Client: One tryptophan on the EXLDI protein, our target from the Terrabacteria group, has three of the minibinder's helices gathered around it. These are the sequences.

Target, possibly a single domain: MATKNIYVAEADLHLFDDAAKYAGSVSAAVIQALQDFLSIQRNKSEGYDKIELNLYEKGVRRKVMFYGMKITRVERPADGGIRIDTIYKTAKGQFAVATKVRKELPNWAQGNPHVWENPQSWSYDFWNLGDRVLNVYPDIESLKEKDAYLAECCESSLSEKPYEFLDI

Starting binder: SDERLIRAFKELFKLMVELHDADDESNPKEVRKVIRRIMKLLLKNVTEKQIQNFIDAAKKHRPDLYPIFMKAYKELQ

Modelled complex:
């Protein structure tokens, strides 16, 4: 058992009592805070950071948060536009896949200056370029069963350097 | 002219894609930057009535972004 001494300004003394209410003691509160701080620093040193995403599905918007790193972003043609999959590897080793089909500029709007005069030009579809959903897979094999191409992109990205060296 | 309005709408759509990309990733600084660029584009190219129609739609469809549009609009005028 050891004692640590720290200087605490009078204005900050309340932090100890306040935190102790949640942790059961000053010592427990301080240790938990240090452990949390070191976990954040360790995640950052390994390339994991706080990821916040806005999701939109069937008129419901929600915000989610996890610790992870972006692995890759894949664009593929799809009915109604361009399918965009952004894949994150989470700090817990899972694969979070954010998927959106981004709508194209509609044909009626192309080359039409009257879009500015018609209030219906600013319809729901203009302001919402597609739903965005998140699916979480516990491992790469689970992802491969759902979408082998995305799994291949993830494996390639994780095993390679982020740049290509050109000897020119 | 019609050419100017056509080009402005194409640029607006490009900026809307950028806005959604920034919003999807919960990047408020980039959202504010893109919204400011949208409002600059509108103020330069279209009438106040047309801007008001756009802003009314933002209030209706994206009430979460509406205050950011209004802040940019006020700052630029």
């Amino acid at each position: 058992m050891a004692t640590k001494n720290i200087y605490v300004a009078e204005a900050d003394l309340h932090l100890f009592d306040d935190a102790a209410k949640y942790a059961g003691s000053v010592s427990a509160a301080v240790i938990q805070a240090l452990q949390d701080f070191l976990s954040i620093q360790r995640n950052k040193s390994e390339g994991y950071d706080k990821i916040e995403l806005n999701l939109y599905e069937k008129g419901v918007r929600r915000k989610v948060m996890f610790y992870g790193m972006k692995i890759t972003r894949v664009e593929r043609p799809a009915d109604g536009g361009i399918r965009i999959d952004t894949i994150y590897k989470t700090a817990k080793g899972q694969f979070a896949v954010a998927t959106k089909v981004r709508k194209e500029l509609p044909n009626w709007a192309q080359g039409n200056p009257h879009v500015w005069e018609n209030p219906q030009s600013w319809s729901y579809d203009f302001w919402n370029l597609g739903d965005r959903v998140l699916n979480v897979y516990p491992d790469i094999e689970s992802l491969k069963e759902k979408d082998a191409y995305l799994a291949e992109c993830c494996e390639s990205s994780l095993s390679e350097k982020p740049y290509e060296f050109l000897d020119i | 002219s019609d050419e100017r309005l056509i080009r402005a709408f194409k640029e607006l759509f490009k900026l809307m894609v950028e806005l959604h990309d920034a919003d999807d990733e919960s990047n408020p600084k980039e959202v504010r930057k893109v919204i400011r660029r949208i409002m600059k584009l509108l103020l330069k190219n279209v009438t106040e009535k047309q801007i008001q129609n756009f802003i009314d739609a933002a209030k209706k469809h994206r009430p979460d972004l509406y205050p950011i549009f209004m802040k940019a609009y006020k700052e630029l005028q």

What surrounds that tryptophan?

Consultant: It is the target's Trp127, part of an aromatic patch with Trp116, Trp122 and Phe126. Nearby, the binder's acidic residues face the target's strands. All structures and binding changes here are computed by a model that assesses each mutant's interface, and none is measured.

Client: What does E25T do to the starting baseline?

Consultant: It is predicted to leave binding about the same. The binder's Glu25 hydrogen-bonds to the target's Tyr88 and forms a salt bridge with Arg132. Short, neutral threonine only grazes them, so those bonds seem dispensable.

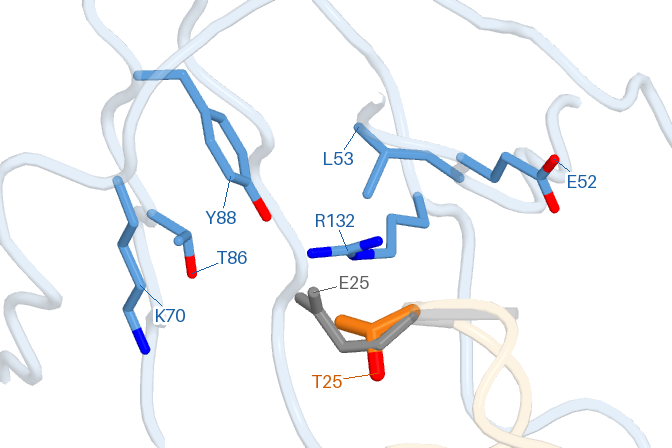
E25T near the target's Tyr88 and Arg132, with the old side chain gray, the new one orange and target residues blue. Throughout, dashed lines are the polar contacts of just the one model drawn; only those that persist from model to model count as bonds in the text.

Client: And E25D with N53D?

Consultant: No real change is expected. Aspartate at 25 keeps the bridge to the target's Arg132 but loses Tyr88. Binder position 53 only brushes the target's Trp122 either way.

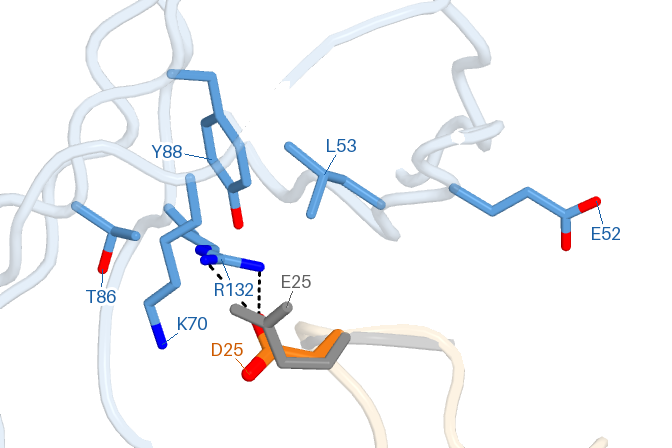
E25D beside the target's Tyr88 and Arg132.

Client: What about D24E with E25D?

Consultant: Predicted binding holds steady. The binder's longer Glu24 retains salt bridges to the target's Lys100 and Arg132 and a backbone hydrogen bond with Asn54, while Asp25 makes little contact.

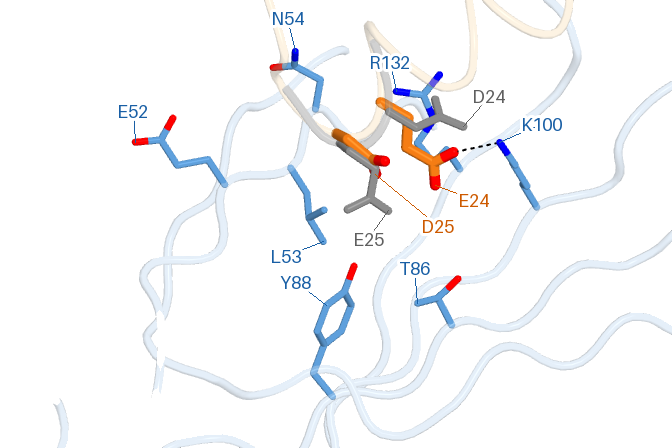
D24E and E25D with the target's Asn54, Lys100 and Arg132.

Client: How does the H20W, Q50F mutant fare?

Consultant: It is predicted to weaken binding. Tryptophan at 20 gives up histidine's hydrogen bond to the target's Trp127 backbone and lies against Arg102, Leu105, Phe126 and Leu129. Phenylalanine at 50 leaves the target's Trp116 for Glu117, Pro119 and Trp122. The binder's Leu5 also loses Trp116, so the added bulk may shift the fit, though neither mutation can be blamed alone.

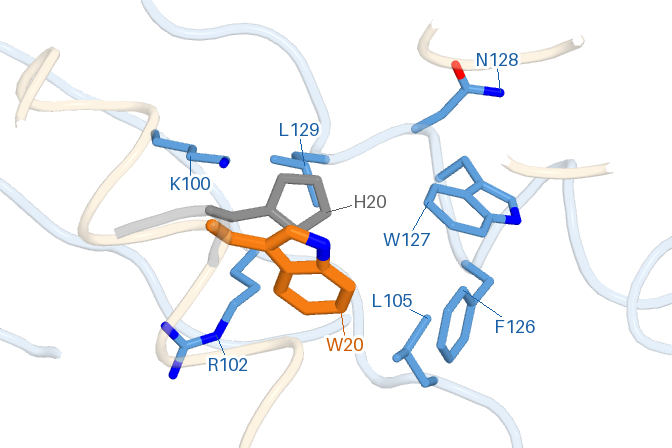
H20W among the target's Arg102, Leu105, Phe126 and Leu129.

Client: And H20T with A57Y?

Consultant: These are expected to make little difference. The binder's Thr20 loses the backbone hydrogen bond but still touches the target's Leu129. Tyrosine at 57 keeps alanine's contacts with the target's Trp122 and Trp127 and adds Pro119.

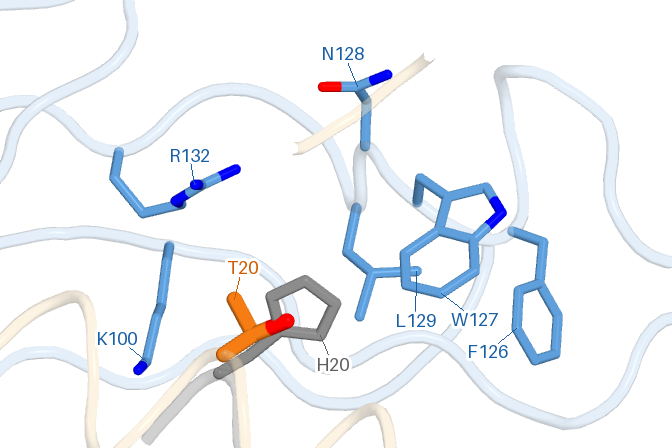
H20T near the target's Trp127 and Leu129.

Client: What happens with D23S and H61Y?

Consultant: Binding is predicted to stay level. The binder's Ser23 drops aspartate's salt bridge to the target's Arg61 but keeps a backbone bond to Asn54. Tyrosine at 61 rests on the target's Ser123, Tyr124 and Trp127 as histidine does, without the hydrogen bond to Trp122's backbone.

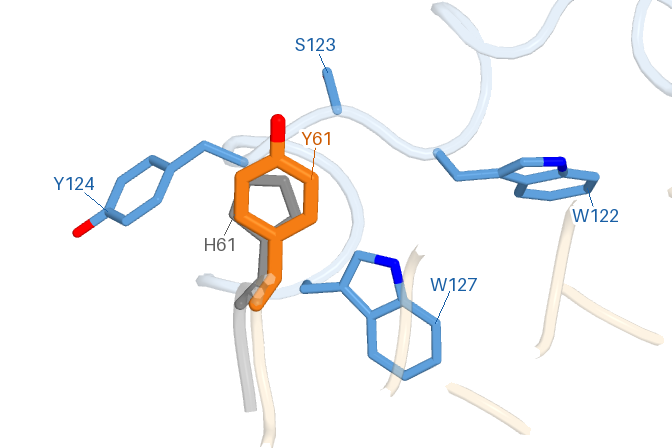
H61Y against the target's Ser123, Tyr124 and Trp127.

Client: And F13P with D23G?

Consultant: That pair is expected to hurt. The binder's Phe13 covers the target's Glu104, Leu105 and Leu129, whereas proline hardly reaches Leu105. Glycine at 23 keeps only the backbone bond to the target's Asn54, like serine. I suspect the proline, which removes a ring and can kink a helix, but glycine's flexibility could contribute.

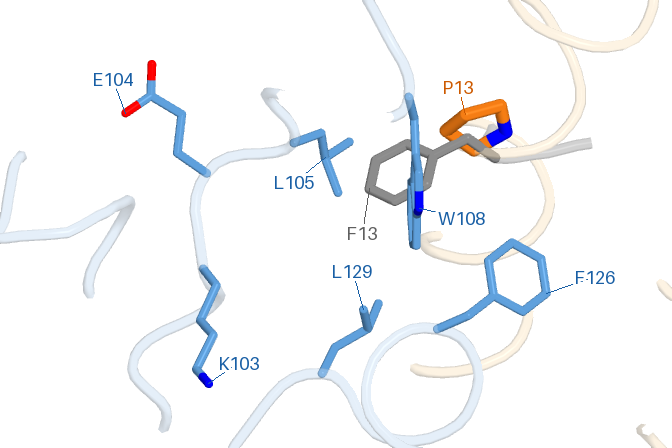
F13P near the target's Glu104, Leu105 and Leu129.

Client: What does L12F do?

Consultant: It is expected neither to help nor to hurt. The binder's Leu12 nestles against the target's Trp116, Trp122 and Phe126. Phenylalanine keeps the tryptophans, and the binder's Phe13 picks up Phe126, perhaps compensating.

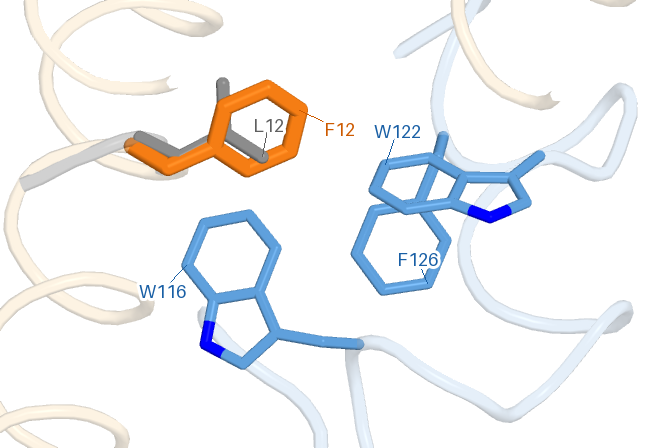
L12F facing the target's Trp116, Trp122 and Phe126.

Client: And D21E?

Consultant: The prediction is essentially unchanged. The binder's Asp21 pairs with the target's Arg73 and Arg102, and glutamate keeps just Arg102, so the Arg73 bridge appears optional.

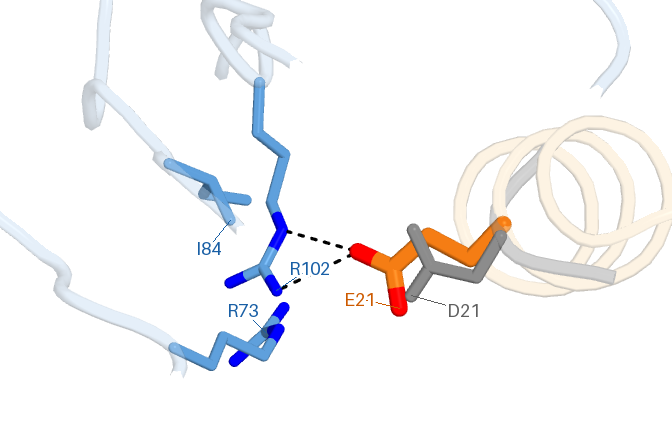
D21E near the target's Arg73 and Arg102.

Client: How about Q50N with A58F?

Consultant: Little effect on binding is predicted. Binder position 50 still touches the target's Trp116, and position 58 still touches Trp127. The larger ring finds no new partner.

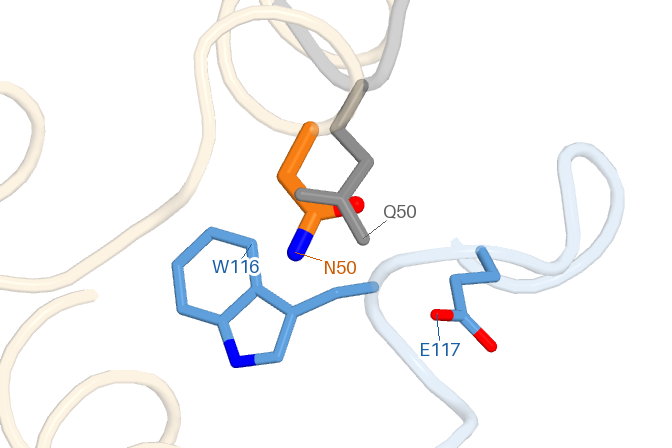
Q50N beside the target's Trp116 and Glu117.

Client: What comes of E25R with D64N?

Consultant: Expected binding stays comparable. Reversing the charge at binder position 25 removes the bonds to the target's Tyr88 and Arg132, again suggesting they matter little. Position 64, in a binder loop, has no lasting target contact in either form.

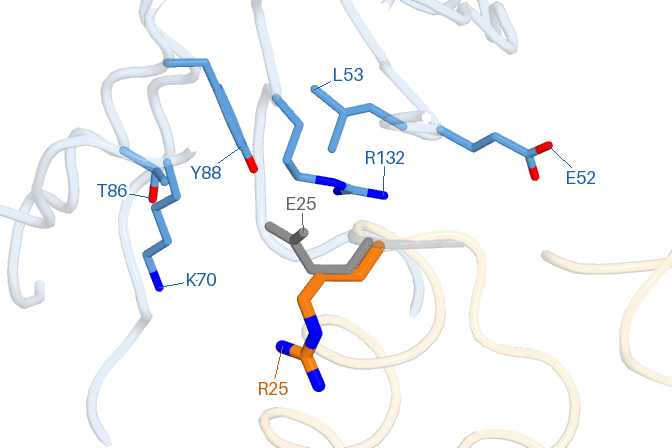
E25R near the target's Glu52, Tyr88 and Arg132.

Client: And H20N?

Consultant: This is predicted to be neutral. Like threonine, asparagine keeps the target's Leu129 and loses Asn128 and the bond to Trp127's backbone. That hydrogen bond is apparently not essential.

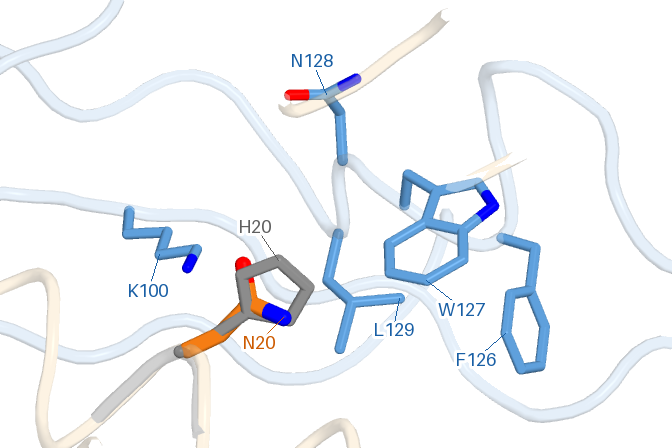
H20N near the target's Trp127, Asn128 and Leu129.

Client: What about H20Q with L65W?

Consultant: This mutant is predicted to strengthen binding and becomes the baseline. Glutamine at 20 also gives up the backbone bond, lying against the target's Leu129 and Arg132. The binder's Leu65, in helix 4, has no stable target contact, but tryptophan reaches Trp127. Ring packing is a plausible source of the gain, although neither mutation appears alone.

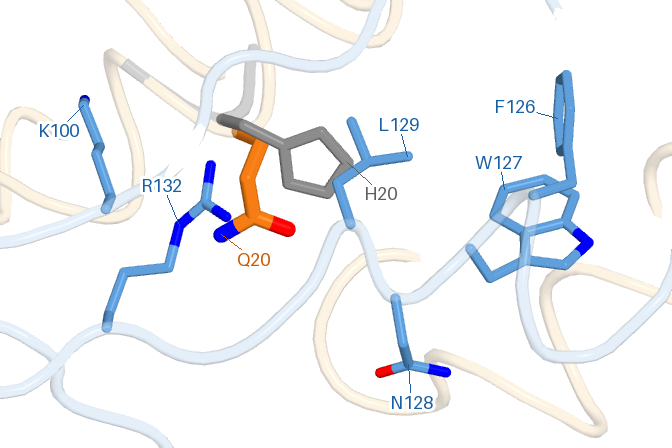
H20Q with the target's Leu129 and Arg132.

Client: What does Q50K do on that baseline?

Consultant: No appreciable shift is expected. The binder's Gln50 now only skims the target's Trp116 and Glu117. Lysine forms a salt bridge with Glu117, but surface ion pairs often gain little because water competes for them.

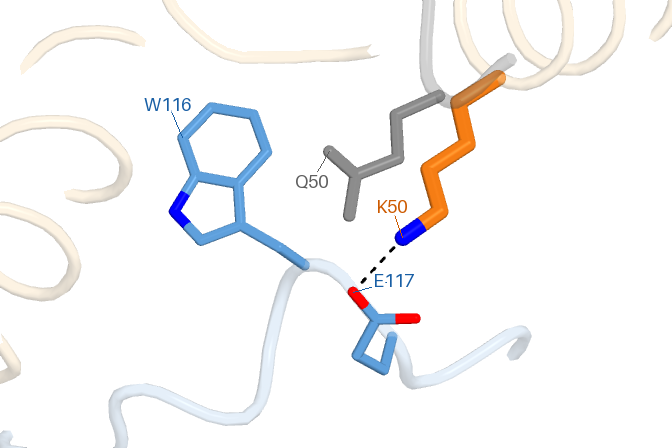
Q50K beside the target's Trp116 and Glu117.

Client: And A57G?

Consultant: It is expected to help, and the baseline now carries it too. Alanine presses on the target's Trp122 and Trp127, while glycine scarcely meets them. Meanwhile the binder's Gln50 regains Trp116, and its His61 hydrogen-bonds to the target's Tyr124 backbone. Helix 3 may settle differently, but tyrosine at 57 is tolerated alongside H20T, so simple crowding is an incomplete explanation.

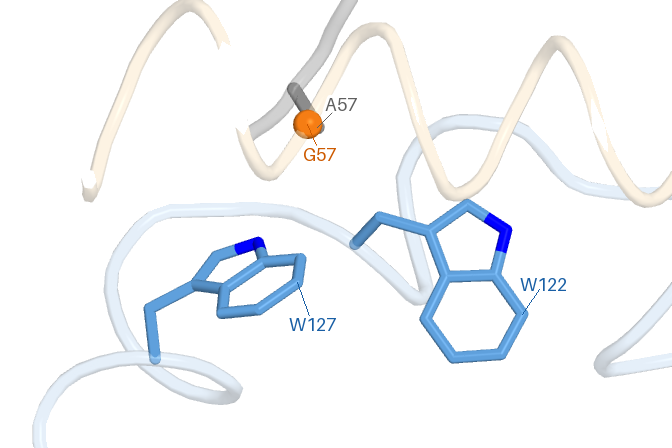
A57G facing the target's Trp122 and Trp127.

Client: How does V46I compare?

Consultant: Predicted binding matches the baseline closely. Both branched side chains reach the target's Trp116 from a binder loop, and the extra carbon seems to add little.

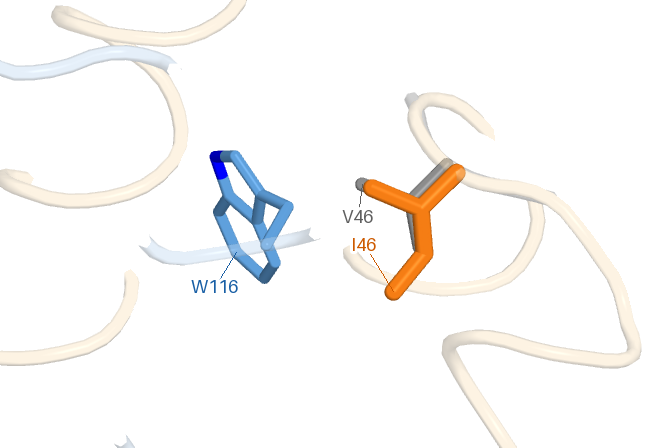
V46I against the target's Trp116.

Client: And L42K with R62W?

Consultant: Together they are predicted to weaken binding sharply. The binder's Leu42, in helix 2, touches the target's Trp116, and lysine loses that contact. Tryptophan at 62 keeps arginine's contact with the target's Trp127 and removes a like charge near the target's Arg61. A charge replacing hydrophobic leucine seems the likelier problem, but the mutations are not separated.

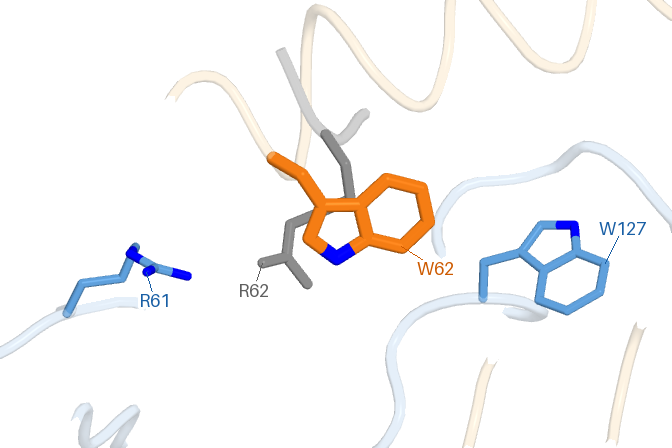
R62W near the target's Arg61 and Trp127.

Client: Which design comes out best overall?

Consultant: The one carrying H20Q, A57G and L65W. It is predicted to bind far better than the start, with a confidently modelled interface.

Its sequence: SDERLIRAFKELFKLMVELQDADDESNPKEVRKVIRRIMKLLLKNVTEKQIQNFIDGAKKHRPDWYPIFMKAYKELQ

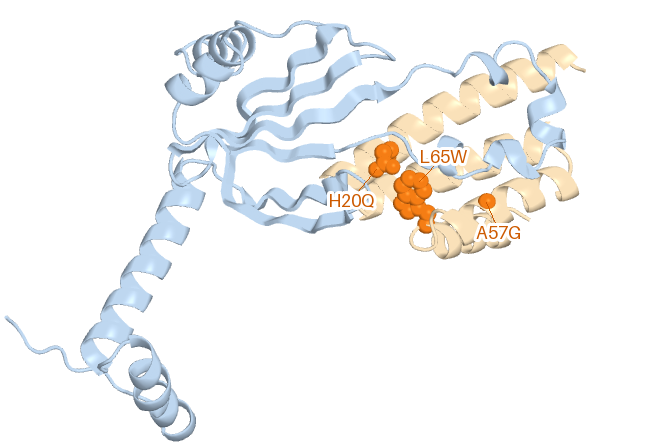
The final complex, with the target pale blue, the binder pale orange and side chains that differ from the start as orange spheres.

Client: So what does this target want from a binder?

Consultant: The predictions favor hydrophobic cover for its aromatic patch. The binder's Leu5, Phe9, Leu12, Leu42 and Val46 surround the target's Trp116, and its Met16, Phe54, Trp65 and Phe69 gather on Trp127. The binder's Phe13 covers the target's loop around Leu105. Glycine is favored at binder position 57, and a modest polar side chain suits position 20.

At the charged edge, either acid at binder position 24 pairs with the target's Lys100 and Arg132, while position 25 accepts varied chemistry. The combinations to avoid are proline at 13 with glycine at 23, large aromatics at both 20 and 50, and above all lysine at 42 with tryptophan at 62.